Student: The target is a DUF4364 domain-containing protein from the Terrabacteria group: MRQQEGGEIILCGSSAYTRKYYLNQEFEGLPESIKDDLKIMCVLYTEDIGGVLTLLFDSEGRLQFRTGADEGDLLYDDIGSVLKVKQLRRTRQELLESLELYFKVFFLGEEISPEDVEE

The starting design is a 79-residue minibinder: QSKEEIIKEIIILMKEIEQYGKESAELNNYDIDDDDNNGGIQEIDWEKYSKKPRKDQKKLKGAVKLFKKIMKLIKKLLQ

Modelled complex:
């Protein structure tokens, strides 16, 4: 099932409440080591911060962090969430940029690739 | 740099990044239930991840650099 909302495409997510990690099946083509690194980053976030983390691509192909907590989670650290996302954007820049390139090539570029047009 | 040379470099780098995947799995002792056909949803053993994950992410930094290089080469090839 496509994970799409308002021109956004979900890449992956993790939840401290369900203790599950989700990877959108459209990204199974990523190298195994990259999928492992992405999973580790998301799981560590939810272990450190809690709540729910979702990574997604916006309509321009930029990777976004969407964070949140259940309404009943009174211990959720909103400030810590913001600071952790800023830290991840800085320390994981190479991974995030690589994922944006992947999305641009296979999701945005495939619609205009010369090889696809040659049909 | 010719298109043939770019393609050869991509193939070499893809083989290298595959090796990082093998090494990551061996070092982390990950639960193999990841092949679950459950729509991409995986149940996570949080204690296992908390023991080693940060060390393993550092070792995967090389794989990330290779991946970025591969994607840049593919983009260059398609232009």
């Amino acid at each position: 099932m496509r994970q799409q909302e308002g021109g956004e495409i979900i890449l992956c997510g993790s939840s401290a409440y369900t203790r599950k990690y989700y990877l959108n099946q459209e990204f199974e083509g990523l190298p195994e080591s990259i999928k492992d690194d992405l999973k580790i980053m998301c799981v560590l976030y939810t272990e450190d911060i809690g709540g729910v983390l979702t990574l997604l691509f916006d309509s321009e192909g930029r990777l976004q962090f969407r964070t949140g907590a259940d309404e009943g989670d009174l211990l959720y650290d909103d400030i810590g969430s913001v600071l952790k996302v800023k830290q991840l954007r800085r320390t994981r820049q190479e991974l995030l940029e690589s994922l944006e390139l992947y999305f641009k090539v296979f999701f945005l570029g495939e619609e205009i690739s010369p090889e696809d047009v040659e049909e | 740099q010719s298109k043939e040379e770019i393609i050869k470099e991509i193939i070499i780098l893809m083989k290298e990044i595959e090796q990082y995947g093998k090494e990551s799995a061996e070092l982390n002792n990950y639960d193999i239930d990841d092949d679950d056909n459950n729509g991409g949803i995986q149940e996570i053993d949080w204690e296992k991840y908390s023991k080693k994950p940060r060390k393993d992410q550092k070792k995967l930094k090389g794989a990330v650099k290779l991946f970025k290089k591969i994607m840049k080469l593919i983009k260059k090839l398609l232009q």

How does it sit?

Tutor: All structures and outcomes here are computed predictions, not experimental measurements. A short binder strand pairs with a target strand, with G40, Q42 and I44 making backbone hydrogen bonds to target L23, Y21 and R19. On the binder's second helix, W46 and Y49 lie around target V43, while F67 and M71 cover a hydrophobic patch around target Y102. Each round compares a variant with the reference, the best design so far.

Student: What about Y to E at position 30 and I to V at position 41?

Tutor: Y30 grazes target D36, and I41 rests on target K20 and Y22. The pair comes out level in the prediction, so the reference stays. E30 has no steady contact, and the smaller V41 keeps both partners.

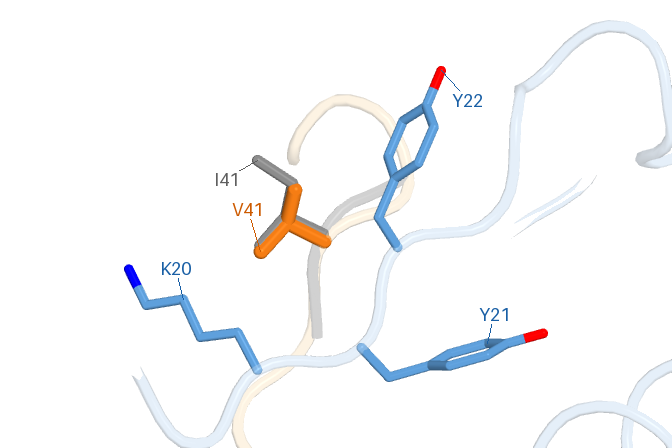
I to V at position 41 beside target K20, Y21 and Y22, with the old side chain gray, the new one orange and target residues blue. In every panel, a dashed line is a polar contact in that particular model; the discussion ignores those that don't recur across predictions.

Student: And S to T at position 50, with L to S at position 78?

Tutor: S50 brushes target E47, and L78 brushes target V105. This variant comes out behind and is dropped. It has no reliable modelled placement, so contacts cannot explain why.

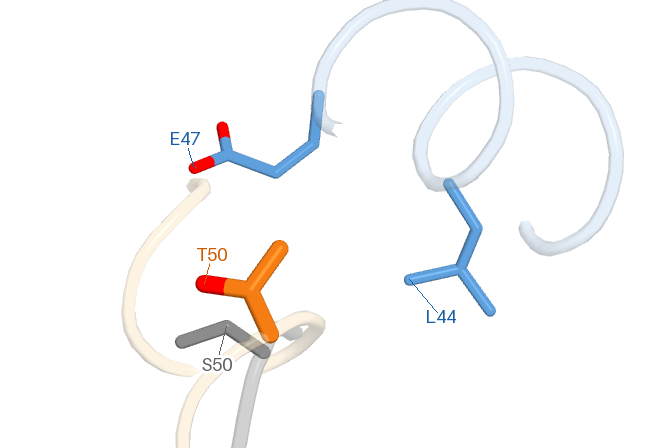
S to T at position 50, near target L44 and E47.

Student: How does I to W at position 74 fare?

Tutor: I74 only just reaches target V105. The prediction puts the mutation behind, and isoleucine stays. The pose is uncertain, though tryptophan may simply be too bulky here.

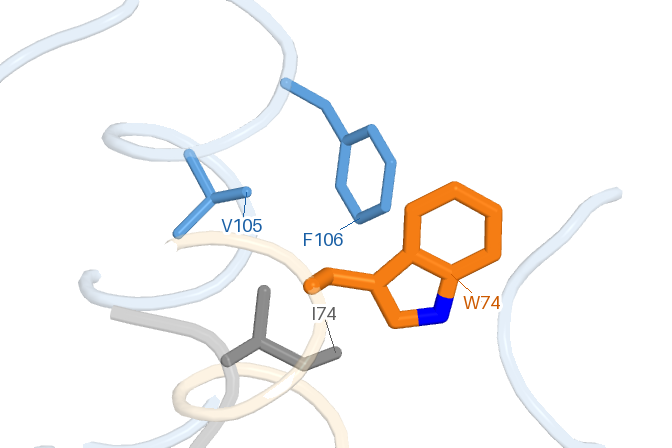
I to W at position 74, near target V105 and F106.

Student: What of W to Y at position 46, plus D to L at position 56?

Tutor: W46 lies against target A16, R19, V43, T46 and E47, while D56 skims target I40. Together the mutations come out ahead and become the reference. Y46 keeps most of that packing and hydrogen-bonds to target T46, L56 settles on I40, and binder D31 gains a salt bridge to target K39. Either the hydroxyl or the added hydrophobic contact could be responsible.

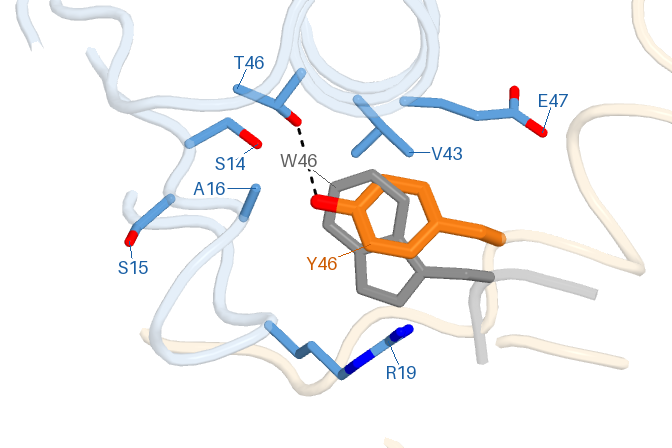
W to Y at position 46, among target R19, V43, T46 and E47.

Student: And Y to F at position 49?

Tutor: Y49 hydrogen-bonds to target K39 and contacts K39, I40 and V43. Phenylalanine comes out ahead in the prediction and is kept. It gives up the hydrogen bond and sits on target I40, V43 and L44, a nonpolar surface that probably suits a ring without a hydroxyl.

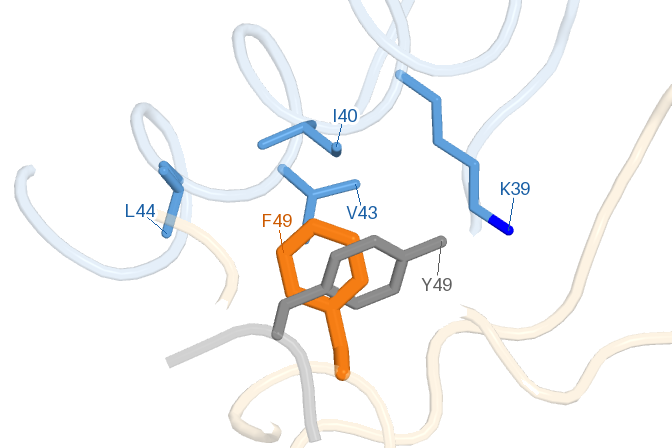
Y to F at position 49, beside target K39, I40, V43 and L44.

Student: How about I to F at position 44 with R to V at position 54?

Tutor: Besides its backbone bond, I44 touches target R19, K20, Y21 and V43. R54 is near the similarly charged target K84. The variant falls behind and is set aside. F44 keeps its backbone bond, but V54 has no lasting contact, and the links from binder G40 to target L23 and binder E43 to target K20 disappear. The larger ring may disturb the strand pairing.

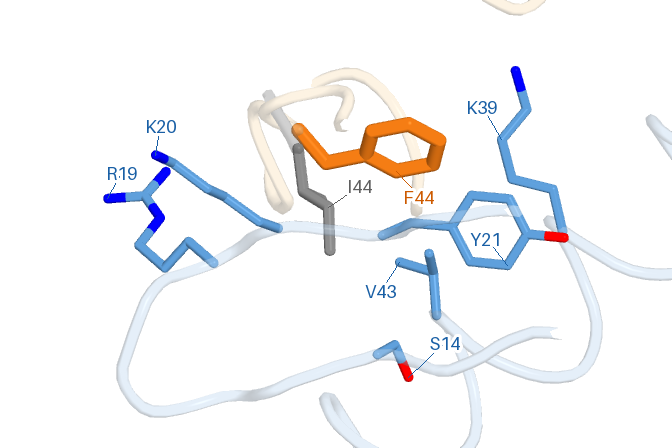
I to F at position 44, among target R19, Y21, K39 and V43.

Student: What does D to I at position 31 do?

Tutor: In the current reference, this loop residue has no steady target contact. Isoleucine comes out ahead and carries forward. It only grazes target K39, but binder L27 now meets target D36 and Y46 reaches target S15 and A16, while some strand contacts are lost. The benefit may be indirect, through a shift in seating.

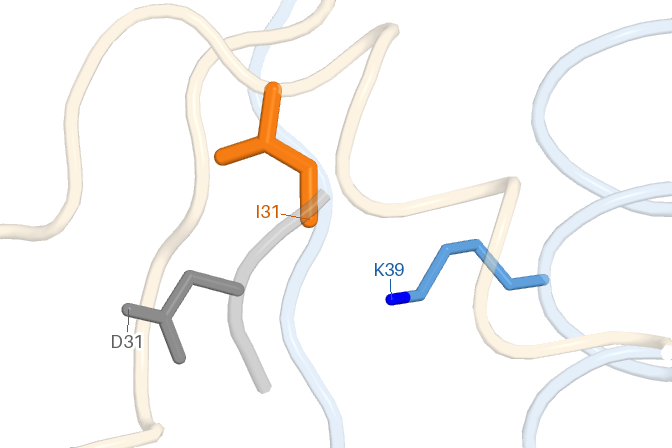
D to I at position 31 near target K39, with the old binder laid onto the new pose.

Student: And E to Y at position 43, with E to D at position 47?

Tutor: E43 lightly touches target T18, R19 and K20, and binder E47 forms a salt bridge with R19. In the prediction this pair comes out ahead, giving a new reference. Y43 lies against R19 and D47 keeps the bridge. An aromatic ring along arginine plausibly helps, though neither mutation is tested alone.

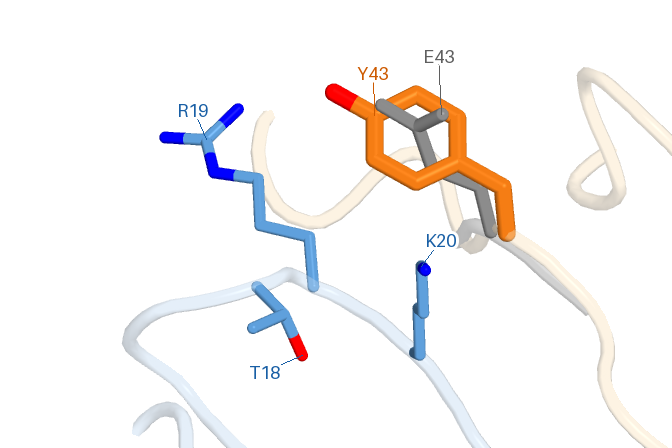
E to Y at position 43, beside target T18, R19 and K20.

Student: What about P to G at position 53 and K to I at position 75?

Tutor: P53 skims target I40, and K75 skims target L101. The variant comes out ahead, and both mutations are kept. G53 remains marginal, while I75 nestles against target L101, V105 and V117. Binder S50 gains a hydrogen bond to target E47, though D47 loses its salt bridge and L56 its packing. Extending the hydrophobic patch may help, as may removing proline from a helix.

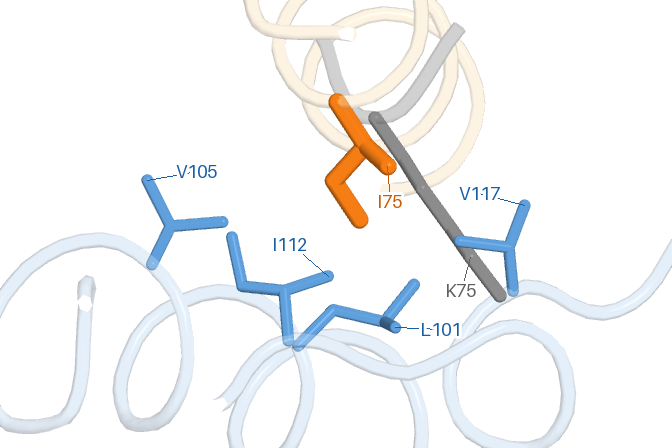
K to I at position 75, among target L101, V105, I112 and V117.

Student: How does I to F at position 41 compare?

Tutor: I41 rests on target K20 and Y22. The result is level, leaving the reference unchanged. F41 contacts only Y22, so the ring seems to add nothing.

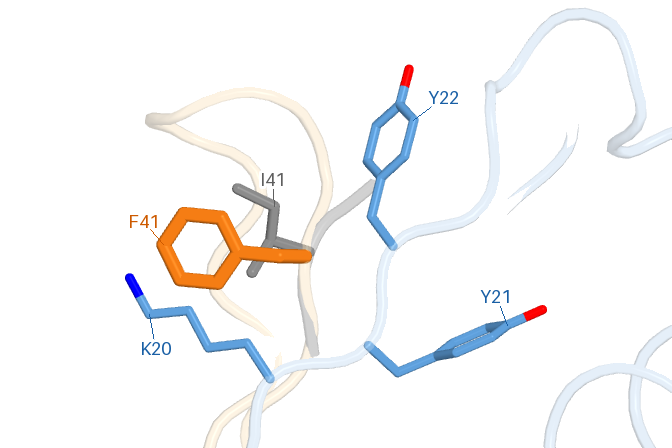
I to F at position 41, beside target K20, Y21 and Y22.

Student: And I to H at position 31, with Q to M at position 42?

Tutor: I31 grazes target K39, and Q42 hydrogen-bonds to both K39 and the target Y21 backbone. This round comes out behind, so neither is kept. H31 still grazes K39, while M42 retains the backbone bond but trades the lysine hydrogen bond for packing. Either change could be the cost.

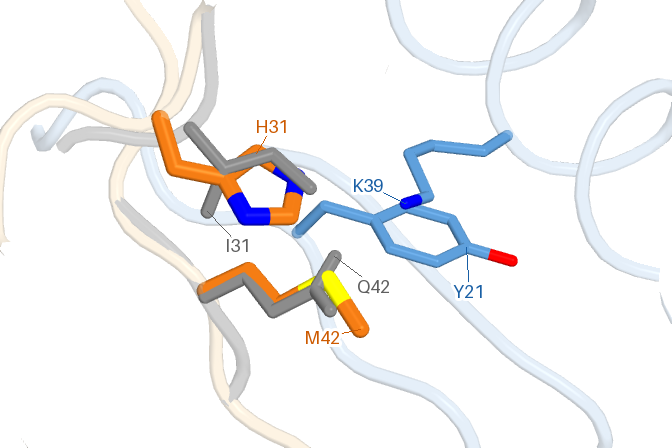
Q to M at position 42 and I to H at position 31, near target Y21 and K39.

Student: What of M to L at position 71 and Q to H at position 79?

Tutor: M71 covers target L101, Y102, V105 and F106, whereas Q79 has no stable partner. The prediction is about even, and the reference holds. L71 shifts to target S98, L101 and Y102, H79 meets target S113 and P114, and binder I74 picks up F106. Gains and losses may cancel.

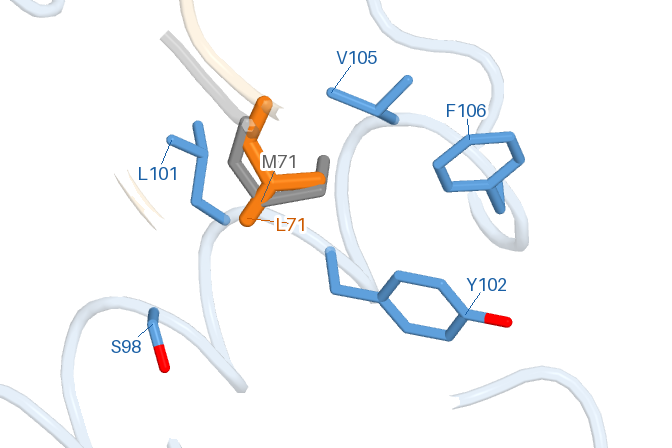
M to L at position 71, among target S98, L101, Y102, V105 and F106.

Student: How about I to D at position 44?

Tutor: I44 bonds to the target R19 backbone and presses on target Y21 and V43. Aspartate comes out behind and is discarded. It forms a salt bridge with target K20, but that packing goes, as do the backbone bonds at binder positions 40 and 44. A charge here apparently unseats the strand.

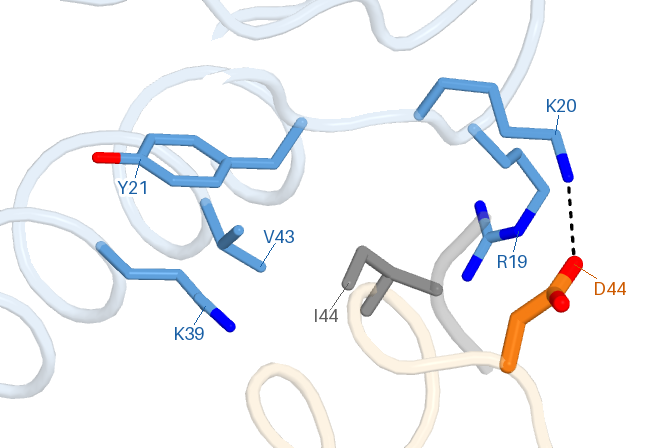
I to D at position 44, among target R19, K20, Y21 and V43.

Student: And I to W at position 41?

Tutor: I41 again starts on target K20 and Y22. Tryptophan comes out level and is not adopted, despite adding target Y21. Valine and phenylalanine also appear in level variants, so this site seems tolerant of size.

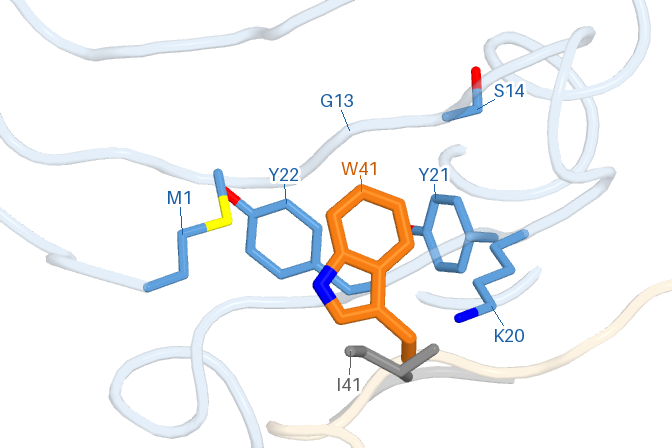
I to W at position 41, beside target K20, Y21 and Y22.

Student: What does K to R at position 72 do?

Tutor: K72 hydrogen-bonds to the backbone of target E118. The prediction hardly moves, so lysine stays. R72 only brushes target L101, V117 and E118, suggesting that the bond matters little.

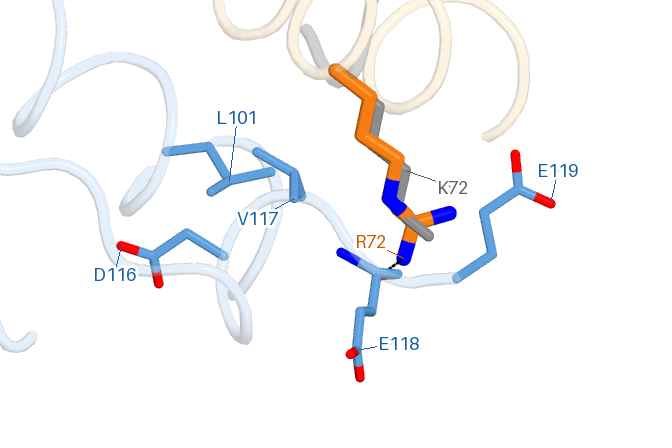
K to R at position 72, near target L101, V117 and E118.

Student: And L to V at position 56, with K to R at position 68?

Tutor: L56 skims target I40, while K68 lies along target E94 and S98 and forms a salt bridge with E97. The variant ties with the reference, which stays. V56 packs against I40 and R68 keeps only E94. A new bridge from binder K65 to target E94 may offset the lost one.

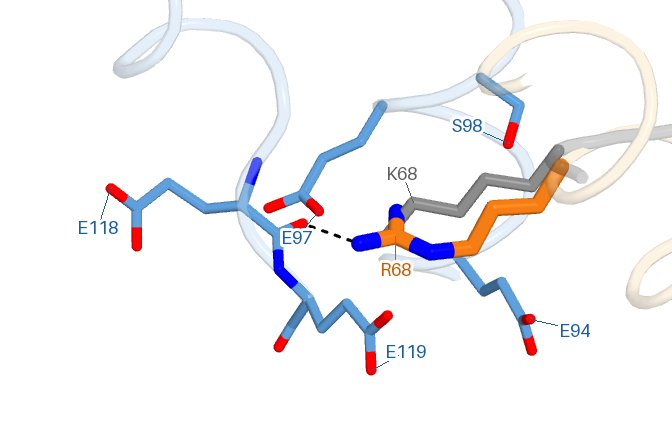
K to R at position 68, near target E94, E97 and S98.

Student: What about I to A at position 31, with Q to M at position 42?

Tutor: As before, I31 grazes target K39, and Q42 bonds to K39 and target Y21. This pair comes out level and is not carried forward. A31 brushes K39, and M42 keeps just the backbone bond. Since methionine is tolerated here, histidine is the likelier cause of the earlier pair's setback.

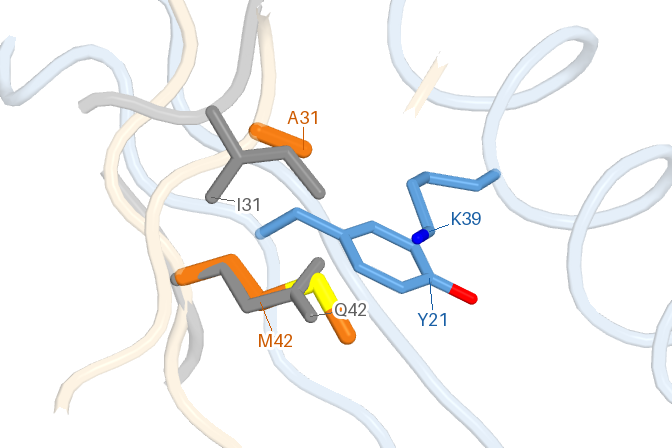
Q to M at position 42 and I to A at position 31, near target Y21 and K39.

Student: How does K to Y at position 65 fare?

Tutor: K65 scarcely reaches target E94. Neither design comes out ahead, so the reference stands. Y65 finds no steady partner, which suggests a peripheral position.

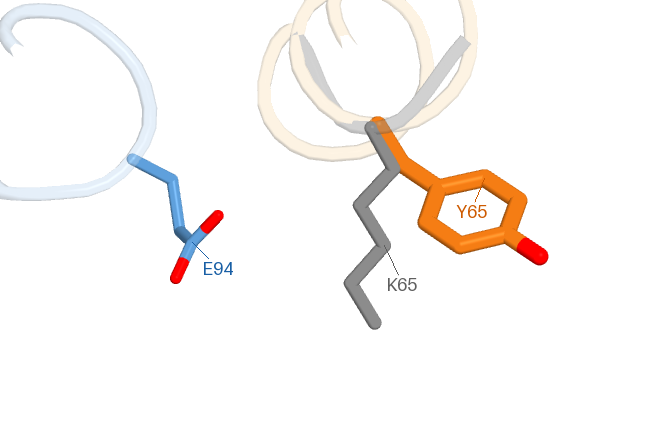
K to Y at position 65, near target E94.

Student: Which variant ranks highest overall?

Tutor: The one carrying I31, Y43, Y46, D47, F49, G53, L56 and I75. It comes out far ahead of the start, with a confidently predicted interface: QSKEEIIKEIIILMKEIEQYGKESAELNNYIIDDDDNNGGIQYIDYDKFSKKGRKLQKKLKGAVKLFKKIMKLIIKLLQ

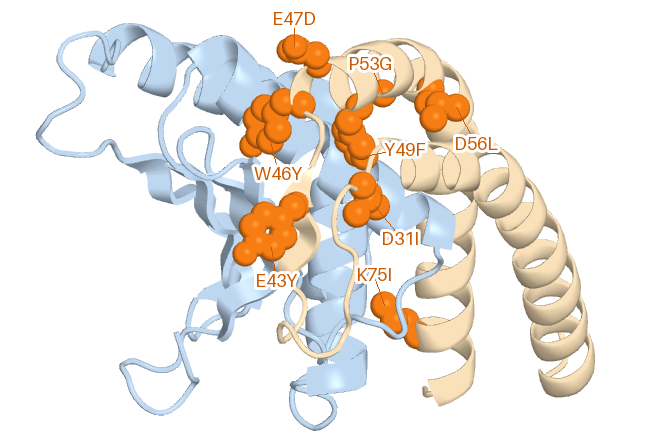
The whole final complex, with the target pale blue, the binder pale orange and side chains that differ from the start as orange spheres.

Student: So what does this target want from a binder?

Tutor: The predictions favor intact backbone pairing from binder positions 40 to 44, with isoleucine at 44 against target Y21 and V43. Position 41 accepts various hydrophobic side chains. They also favor aromatic rings around target V43, with phenylalanine at 49 and, in the best design, tyrosine at 46.

Further along the binder helix, the hydrophobic F67, M71 and I75 cover the target patch that includes I34, L101, Y102 and V105. In the loop, isoleucine at 31 is preferred to aspartate. Only F49 and I31 show their benefit singly, as the other retained mutations arrive in pairs.

The predictions argue against aspartate at 44 and tryptophan at 74 and, less certainly, phenylalanine at 44 and histidine at 31. They do not favor an extra salt bridge that comes at the expense of the strand pairing.